Client: What does the starting design look like, and how does it sit? The target is a STAS domain-containing protein from an unclassified Helicobacter, possibly just one domain of it.

Target sequence: MAHIEISQTPKNEPFIRCVGKVKTDDEFLEFKEKIRPTIQALKNTNGDKTIFIFLIDSYPISLPMIGYLLKLKENDGLDLKLYTNSIKLFGFFQTLELNEKIEISIKNL

Starting nanobody sequence: EVQLVESGGGLVQAGGSLRLSCVASGISVETSILAWYRQPPGNERDWVATITRRNTIYADSVKGRFTVSRDNAKNTLYLQMNSLEPEDTATYYCWDLKYDIWGQGTLVTVSS

Structure prediction before any mutation:
Amino acid sequence: MAHIEISQTPKNEPFIRCVGKVKTDDEFLEFKEKIRPTIQALKNTNGDKTIFIFLIDSYPISLPMIGYLLKLKENDGLDLKLYTNSIKLFGFFQTLELNEKIEISIKNL
Amino acid sequence: EVQLVESGGGLVQAGGSLRLSCVASGISVETSILAWYRQPPGNERDWVATITRRNTIYADSVKGRFTVSRDNAKNTLYLQMNSLEPEDTATYYCWDLKYDIWGQGTLVTVSS
Repeated sequence: MAHIEISQTPKNEPFIRCVGKVKTDDEFLEFKEKIRPTIQALKNTNGDKTIFIFLIDSYPISLPMIGYLLKLKENDGLDLKLYTNSIKLFGFFQTLELNEKIEISIKNL
Repeated sequence: EVQLVESGGGLVQAGGSLRLSCVASGISVETSILAWYRQPPGNERDWVATITRRNTIYADSVKGRFTVSRDNAKNTLYLQMNSLEPEDTATYYCWDLKYDIWGQGTLVTVSS
């Protein structure tokens, strides 16, 4: 089960750290439930809707998890920015052509 | 409303071929990220293949035997299965990544 920590940047932008893998449907639902208040608060904000998610040691990653991230960006209108420390996860995003839809960058711990 | 409907399953002898179809509505097969999964009897769903606009990737167990393609005019995704083995026996599903929507599945049975 991944460990999820929620904080803010100095500009009060939500910053979510997801440490570990989200593999099962139950783990994915738990991830969604843990970040739901942050997502709902951001959706209700007028103006800047920037949110950061740092996927730490999160490869392999479940496809439903990736789909949810895409929905946050495209359907919920959030300015979603992804970081990962995993070269494999970054490459997987390139293979799925998700880098054309969601900003993702490699970031060391 | 997004819907996916699989068809083309049936009984086939080992070494044979079968083509499955997945008709989509509410999404475009040309631009969506779609996948085939299968669920062998009594087992969990296994990933088979994923198709994006320009790429297709396959599970090692089906690489070289299965091919995913699409017909954009019919908004239909295909799974061509060749050199079928009894281990390929499963209910096959198509799945949309963004909406997390499954079809109802189509059963493939490969006999010895």

Consultant: All structures and binding outcomes here are computed predictions, not measurements. Numbering is sequential along each chain, with no antibody scheme.

The nanobody lies against a mostly helical surface. In CDR3, Trp95 rests on target Leu63 and Pro64, Leu97 on target Leu63, Ile66 and Gly67, and Lys98 on target Leu70 and Lys71, with a salt bridge to Glu74. CDR2 gathers around the target's loop residue Glu97: binder Thr52, Arg53 and Arg54 hydrogen-bond to it, and Arg54 forms salt bridges with it and Glu100. Binder Asn55 and Ile57 meet target Thr95, while Ile33 in CDR1 touches target Leu98.

Client: What do the replacements L97I and K98W do to the nanobody?

Consultant: They give a predicted loss, so the starting design remains the current lead. The complex cannot be placed with confidence. Tryptophan cannot supply binder Lys98's salt bridge to target Glu74, and branched isoleucine may fit the helix differently, but both explanations are guesses.

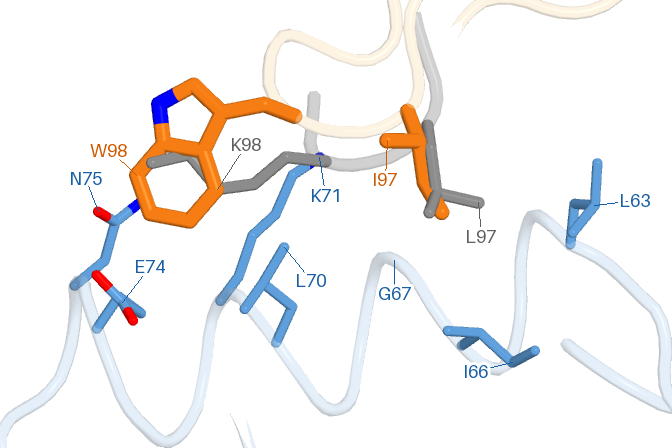
L97I and K98W near target Leu63, Gly67, Leu70 and Glu74, with old side chains gray, new ones orange and target residues blue. These views use one predicted model apiece and draw its polar contacts as dashes; the text goes by what most predictions agree on, which may be fewer bonds.

Client: What about I33Y with L97M?

Consultant: That is a large predicted gain, and it becomes the current lead. Where binder Ile33 touched only target Leu98, Tyr33 lies against target Leu70, Leu96 and Lys101 and hydrogen-bonds to the backbone of Leu96, Glu97 and Leu98. Binder Met97 keeps leucine's partners. Framework Trp47 now reaches target Leu63 and binder Lys98 reaches Asn75, while binder Ile57 loses its packing on Thr95. Tyrosine's greasy ring and polar tip plausibly suit this spot, though methionine may contribute too.

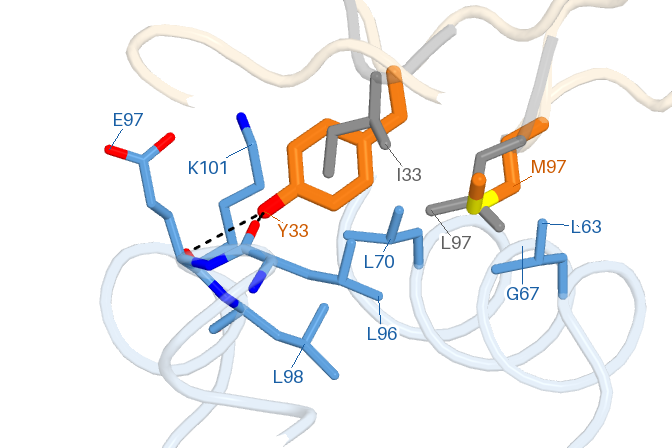
I33Y and L97M with target Leu63, Gly67, Leu70, Leu96, Glu97, Leu98 and Lys101.

Client: And T31V with W95T?

Consultant: The calculation strongly disfavors them. Binder Thr31 only grazed target Lys101, and valine finds no lasting partner. Threonine at binder position 95 loses the tryptophan's contacts with target Leu63 and Pro64, probably leaving that nonpolar patch uncovered.

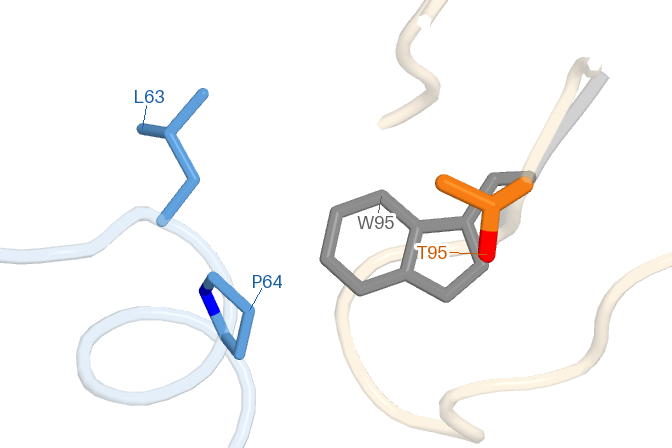
W95T beside target Leu63 and Pro64.

Client: How do S32A and Y33I fare?

Consultant: This design is a much poorer predicted binder. Neither serine nor alanine at binder position 32 holds a contact. Ile33 falls back to touching only target Leu98, without the hydrogen bonds, and binder Lys98 slips off target Lys71 and Asn75. With Met97 still present, this suggests tyrosine matters, although S32A could affect the loop.

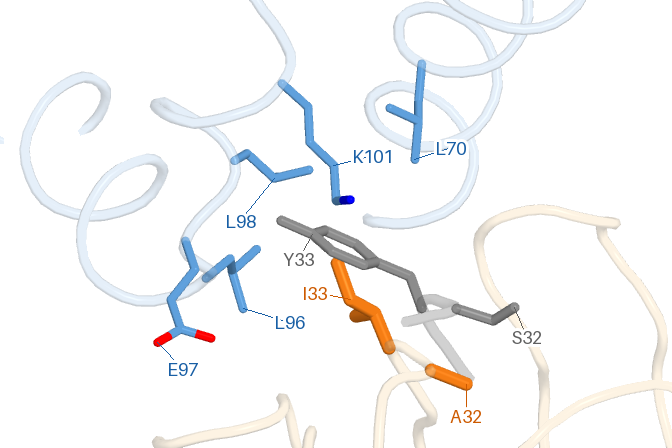
S32A and Y33I near target Leu70, Leu96, Glu97, Leu98 and Lys101.

Client: What happens with Y33R and R53N?

Consultant: They are predicted to impair binding severely, and no reliable arrangement emerges. Arginine at binder position 33 would put a positive charge where the ring lay against target leucines and Lys101, which may be unwelcome. Whether binder Asn53 keeps the backbone hydrogen bond to target Glu97 is unknown.

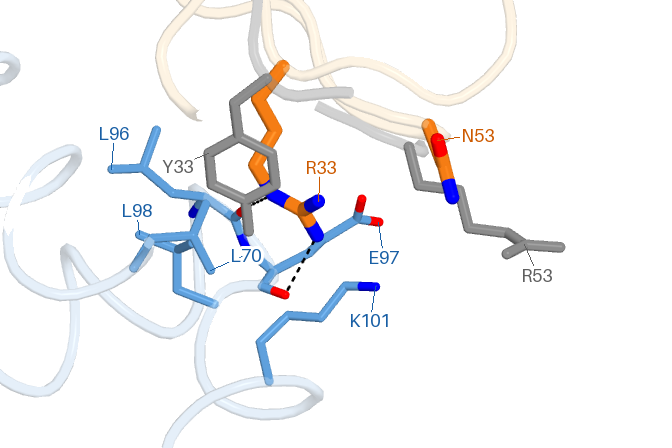
Y33R and R53N near target Leu70, Leu96, Glu97 and Lys101.

Client: What of R53G and R54P in CDR2?

Consultant: The pair underperforms badly in silico. Both backbone hydrogen bonds from these positions to target Glu97 disappear, along with binder Arg54's salt bridges, though Pro54 still touches Glu97. Binder Thr52 shifts its hydrogen bond to the backbone of target Leu96, and binder Asn55 picks up Glu97. Proline has no amide hydrogen to donate and glycine adds flexibility, so the loop probably cradles the glutamate less well.

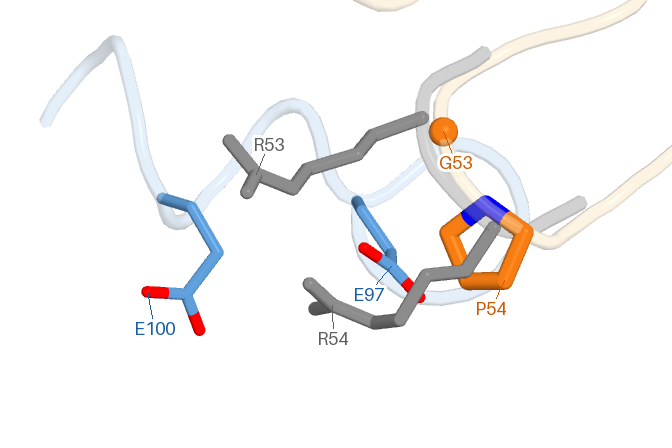
R53G and R54P beside target Glu97 and Glu100.

Client: And R53F together with N55Q?

Consultant: The predicted loss is large. Binder Phe53 keeps the backbone hydrogen bond to target Glu97, but Gln55 loses asparagine's bond to the backbone of target Thr95 and only brushes the surface. Binder Tyr33 also leaves target Lys101. Glutamine may be too long here, though phenylalanine could share the blame.

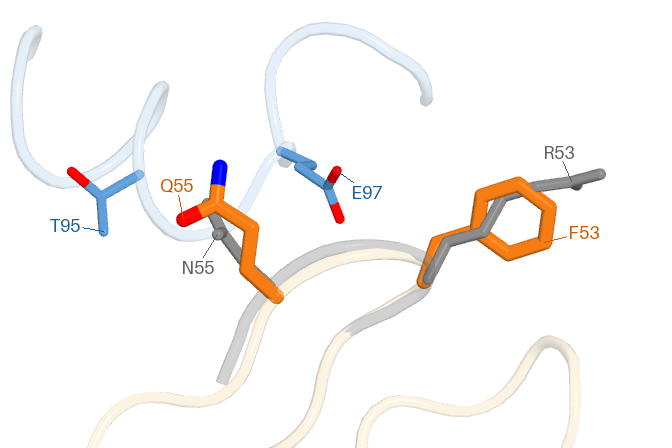
R53F and N55Q with target Thr95 and Glu97.

Client: How does Y33F with K98M compare?

Consultant: It is a poorer predicted binder than the current lead. Binder Phe33 lies against target Leu70, Leu96, Glu97, Leu98 and Lys101, but without a hydroxyl it makes no hydrogen bonds. Binder Met98 stays on target Leu70, Lys71 and Glu74, losing Asn75 and the salt bridge. Most packing survives, so the missing polar interactions are the likely cost.

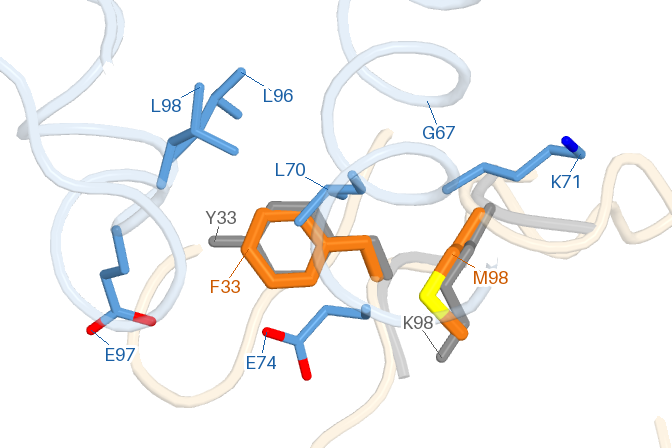
Y33F and K98M with target Leu70, Lys71, Glu74, Leu96, Glu97 and Leu98.

Client: What about T52V and R53L?

Consultant: This design outperforms the current lead in silico and takes its place. Binder Val52 gives up threonine's hydrogen bond to target Glu97, but nestles against both Leu96 and Glu97. Binder Leu53 keeps the backbone bond and adds packing on target Glu97 and Glu100. Binder Asn55 also gains packing and a backbone bond with Glu97. A snugger fit around the glutamate seems to outweigh the lost bond, but neither replacement can be credited alone.

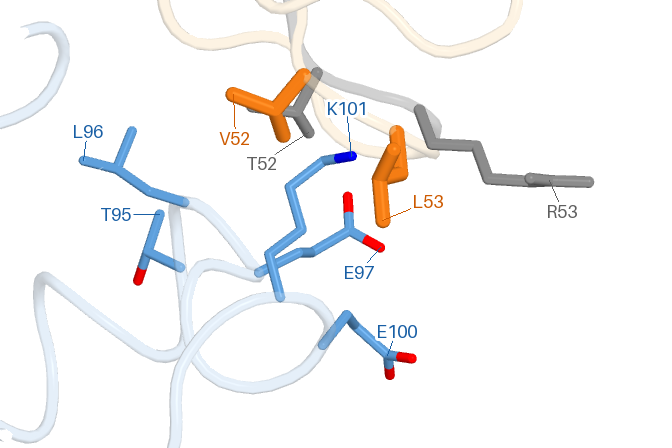
T52V and R53L with target Thr95, Leu96, Glu97, Glu100 and Lys101.

Client: What do Y33H and N55T do?

Consultant: They are heavily disfavored by the calculation, and the binding position is uncertain. Histidine is shorter and more polar than tyrosine, so it may not span the target's leucines and backbone. Threonine also lacks the side-chain amide of binder Asn55, which bonded to target Thr95.

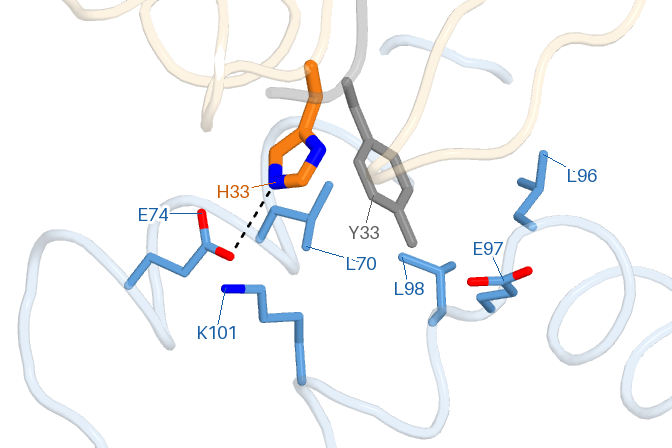
Y33H near target Leu70, Leu96, Glu97, Leu98 and Lys101.

Client: And R54S with K98H?

Consultant: Predicted binding drops sharply. Binder Ser54 hydrogen-bonds to target Glu97 but cannot form arginine's salt bridges, and binder His98 keeps only target Leu70, losing the charge pairing with Glu74. Binder Leu53 and Asn55 also loosen their hold on Glu97. Removing positive charges from both acidic spots is the likely cause.

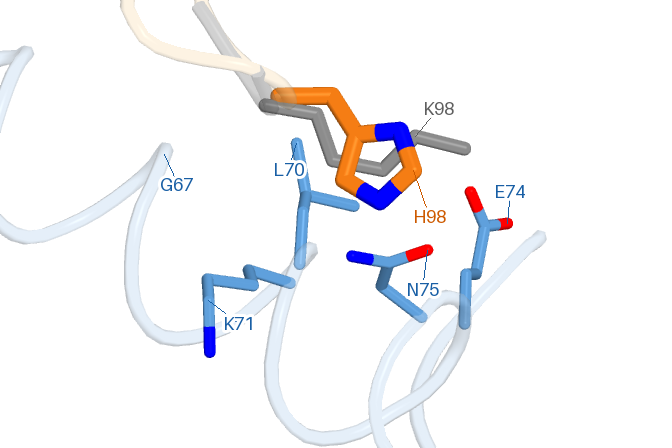
K98H with target Gly67, Leu70, Lys71, Glu74 and Asn75.

Client: How does R54H with W95I turn out?

Consultant: It is a far poorer predicted binder. Binder His54 touches and hydrogen-bonds to target Glu97, but the salt bridges are gone. Binder Ile95 loses target Leu63 and Pro64, as threonine did, suggesting that nonpolar character without tryptophan's reach is insufficient. Binder Met97 also leaves target Gly67, and binder Asn55 no longer packs against Glu97.

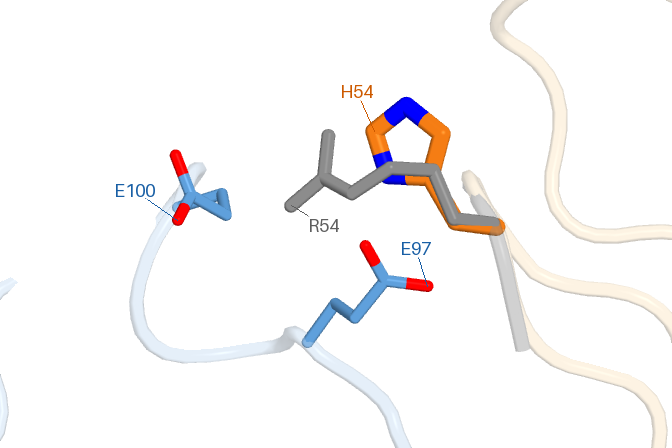
R54H beside target Glu97 and Glu100.

Client: What about T31H and Y33Q in CDR1?

Consultant: They bring a large predicted loss, with no trustworthy model of the complex. Glutamine can hydrogen-bond but has no ring to lay against target Leu70 and Leu96. Binder Thr31 made little contact, and histidine's effect there is unclear.

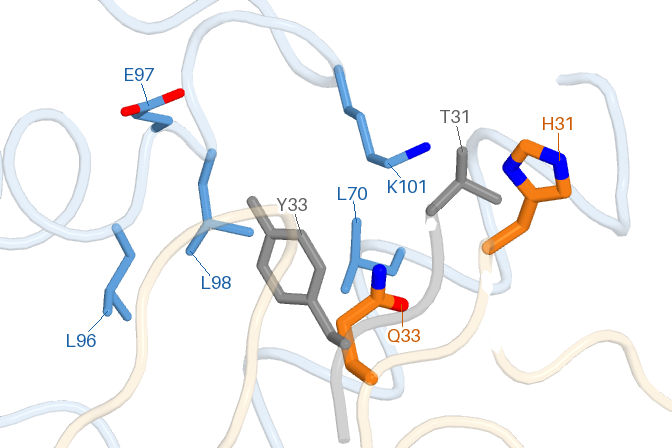
T31H and Y33Q near target Leu70, Leu96, Glu97, Leu98 and Lys101.

Client: And Y33G with I57F?

Consultant: This design falls far behind in silico and has no dependable placement. Glycine removes the whole side chain of binder Tyr33, presumably leaving a gap. Binder Ile57 only skimmed target Phe92, Thr95 and Leu96, and nothing shows that a larger ring there compensates.

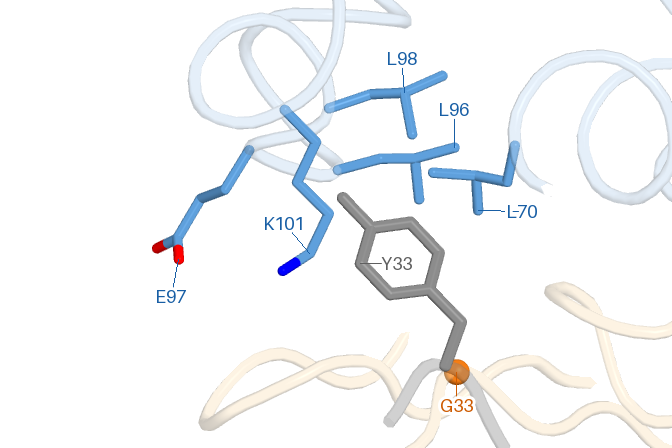
Y33G near target Leu70, Leu96, Glu97, Leu98 and Lys101.

Client: What do Y33P and R54Q give?

Consultant: Binding is predicted to be greatly impaired, and the arrangement is unresolved. Proline lacks tyrosine's reach and hydroxyl and may distort CDR1. Neutral glutamine cannot replace binder Arg54's salt bridges to target Glu97 and Glu100.

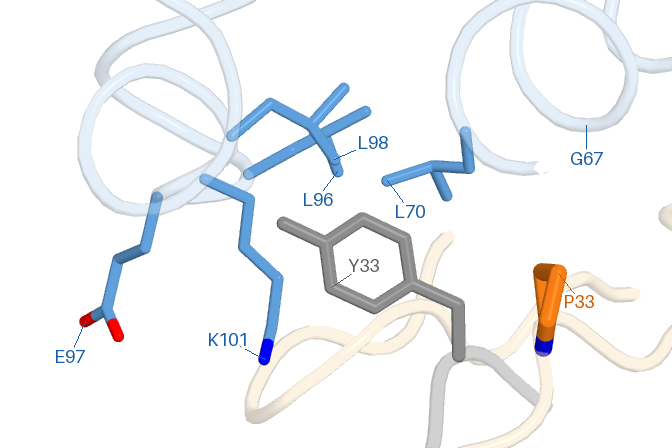
Y33P near target Gly67, Leu70, Leu96, Glu97, Leu98 and Lys101.

Client: How about Y33Q paired with K98H?

Consultant: The calculation disfavors this by a wide margin and settles on no convincing complex. Binder Tyr33 and Lys98 both lean on target Leu70, so replacing them together may weaken that shared contact, besides removing the salt bridge to target Glu74.

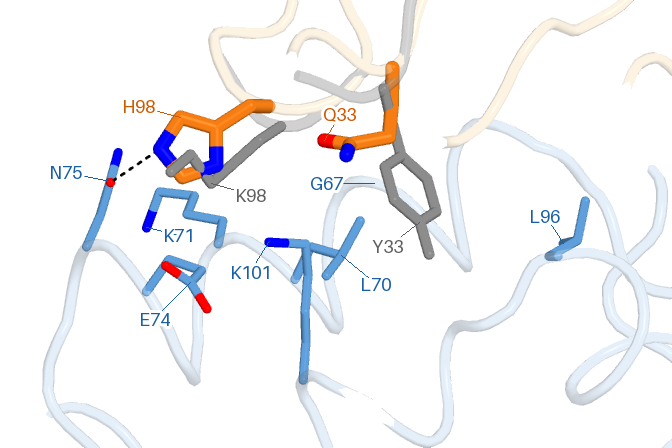
Y33Q and K98H near target Leu70, Lys71, Glu74, Asn75, Leu96 and Lys101.

Client: What happens with R54I and K98L?

Consultant: They underperform by a long way in silico. Binder Ile54 keeps the packing and backbone bond with target Glu97, and binder Leu98 touches everything lysine did, yet neither forms a salt bridge. Binder Asn55 trades packing on Glu97 for a hydrogen bond, and binder Tyr99 leaves target Asn75. With so much contact preserved, the lost charges are the likeliest explanation.

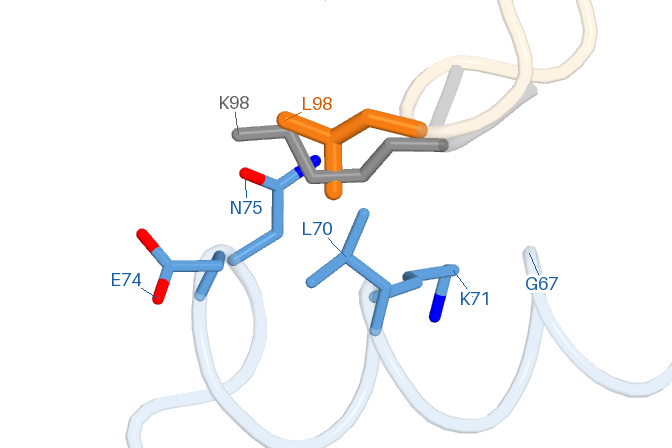
K98L with target Gly67, Leu70, Lys71, Glu74 and Asn75.

Client: And T50W with K98V?

Consultant: The result is a large predicted loss, without a credible placement. Binder Thr50 only grazed target Leu63, and tryptophan may crowd that space. Valine is short and uncharged, so it cannot pair with target Glu74 as binder Lys98 does.

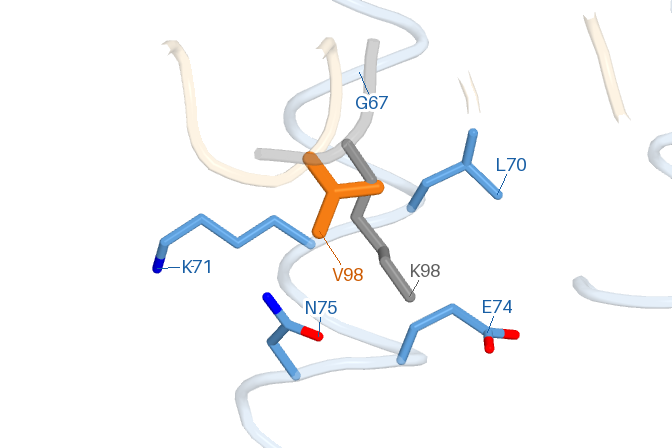
K98V near target Gly67, Leu70, Lys71, Glu74 and Asn75.

Client: Which design comes out best overall?

Consultant: The one carrying I33Y, L97M, T52V and R53L. It is a far better predicted binder than the start, and its interface is modelled with confidence.

Final nanobody sequence: EVQLVESGGGLVQAGGSLRLSCVASGISVETSYLAWYRQPPGNERDWVATIVLRNTIYADSVKGRFTVSRDNAKNTLYLQMNSLEPEDTATYYCWDMKYDIWGQGTLVTVSS

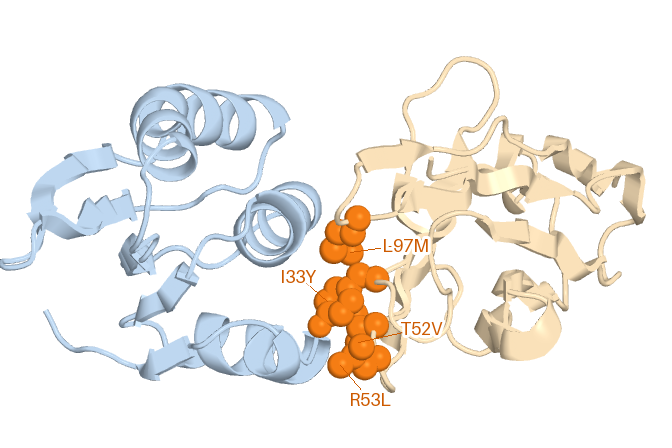
The whole final complex, with the target pale blue, the binder pale orange and side chains that differ from the start as orange spheres.

Client: So what does this target want from a binder?

Consultant: The predictions favor tyrosine at binder position 33, with its ring against target Leu70, Leu96 and Lys101 and its hydroxyl available to the target backbone. They favor positive charge at binder Arg54, facing target Glu97 and Glu100, and at binder Lys98, facing target Glu74. Along the nonpolar stretch from target Leu63 to Gly67, they favor the large ring of binder Trp95 alongside Met97, supported by framework Trp47. Around target Glu97, they favor binder Val52 and Leu53 for close packing, Asn55 for hydrogen bonding, and a CDR2 backbone that can bond to the glutamate.

They disfavor designs that replace Tyr33, shrink Trp95, neutralize Arg54 or Lys98, or put glycine and proline at binder positions 53 and 54. Because every design changes a pair of residues, these single-position preferences remain inferences.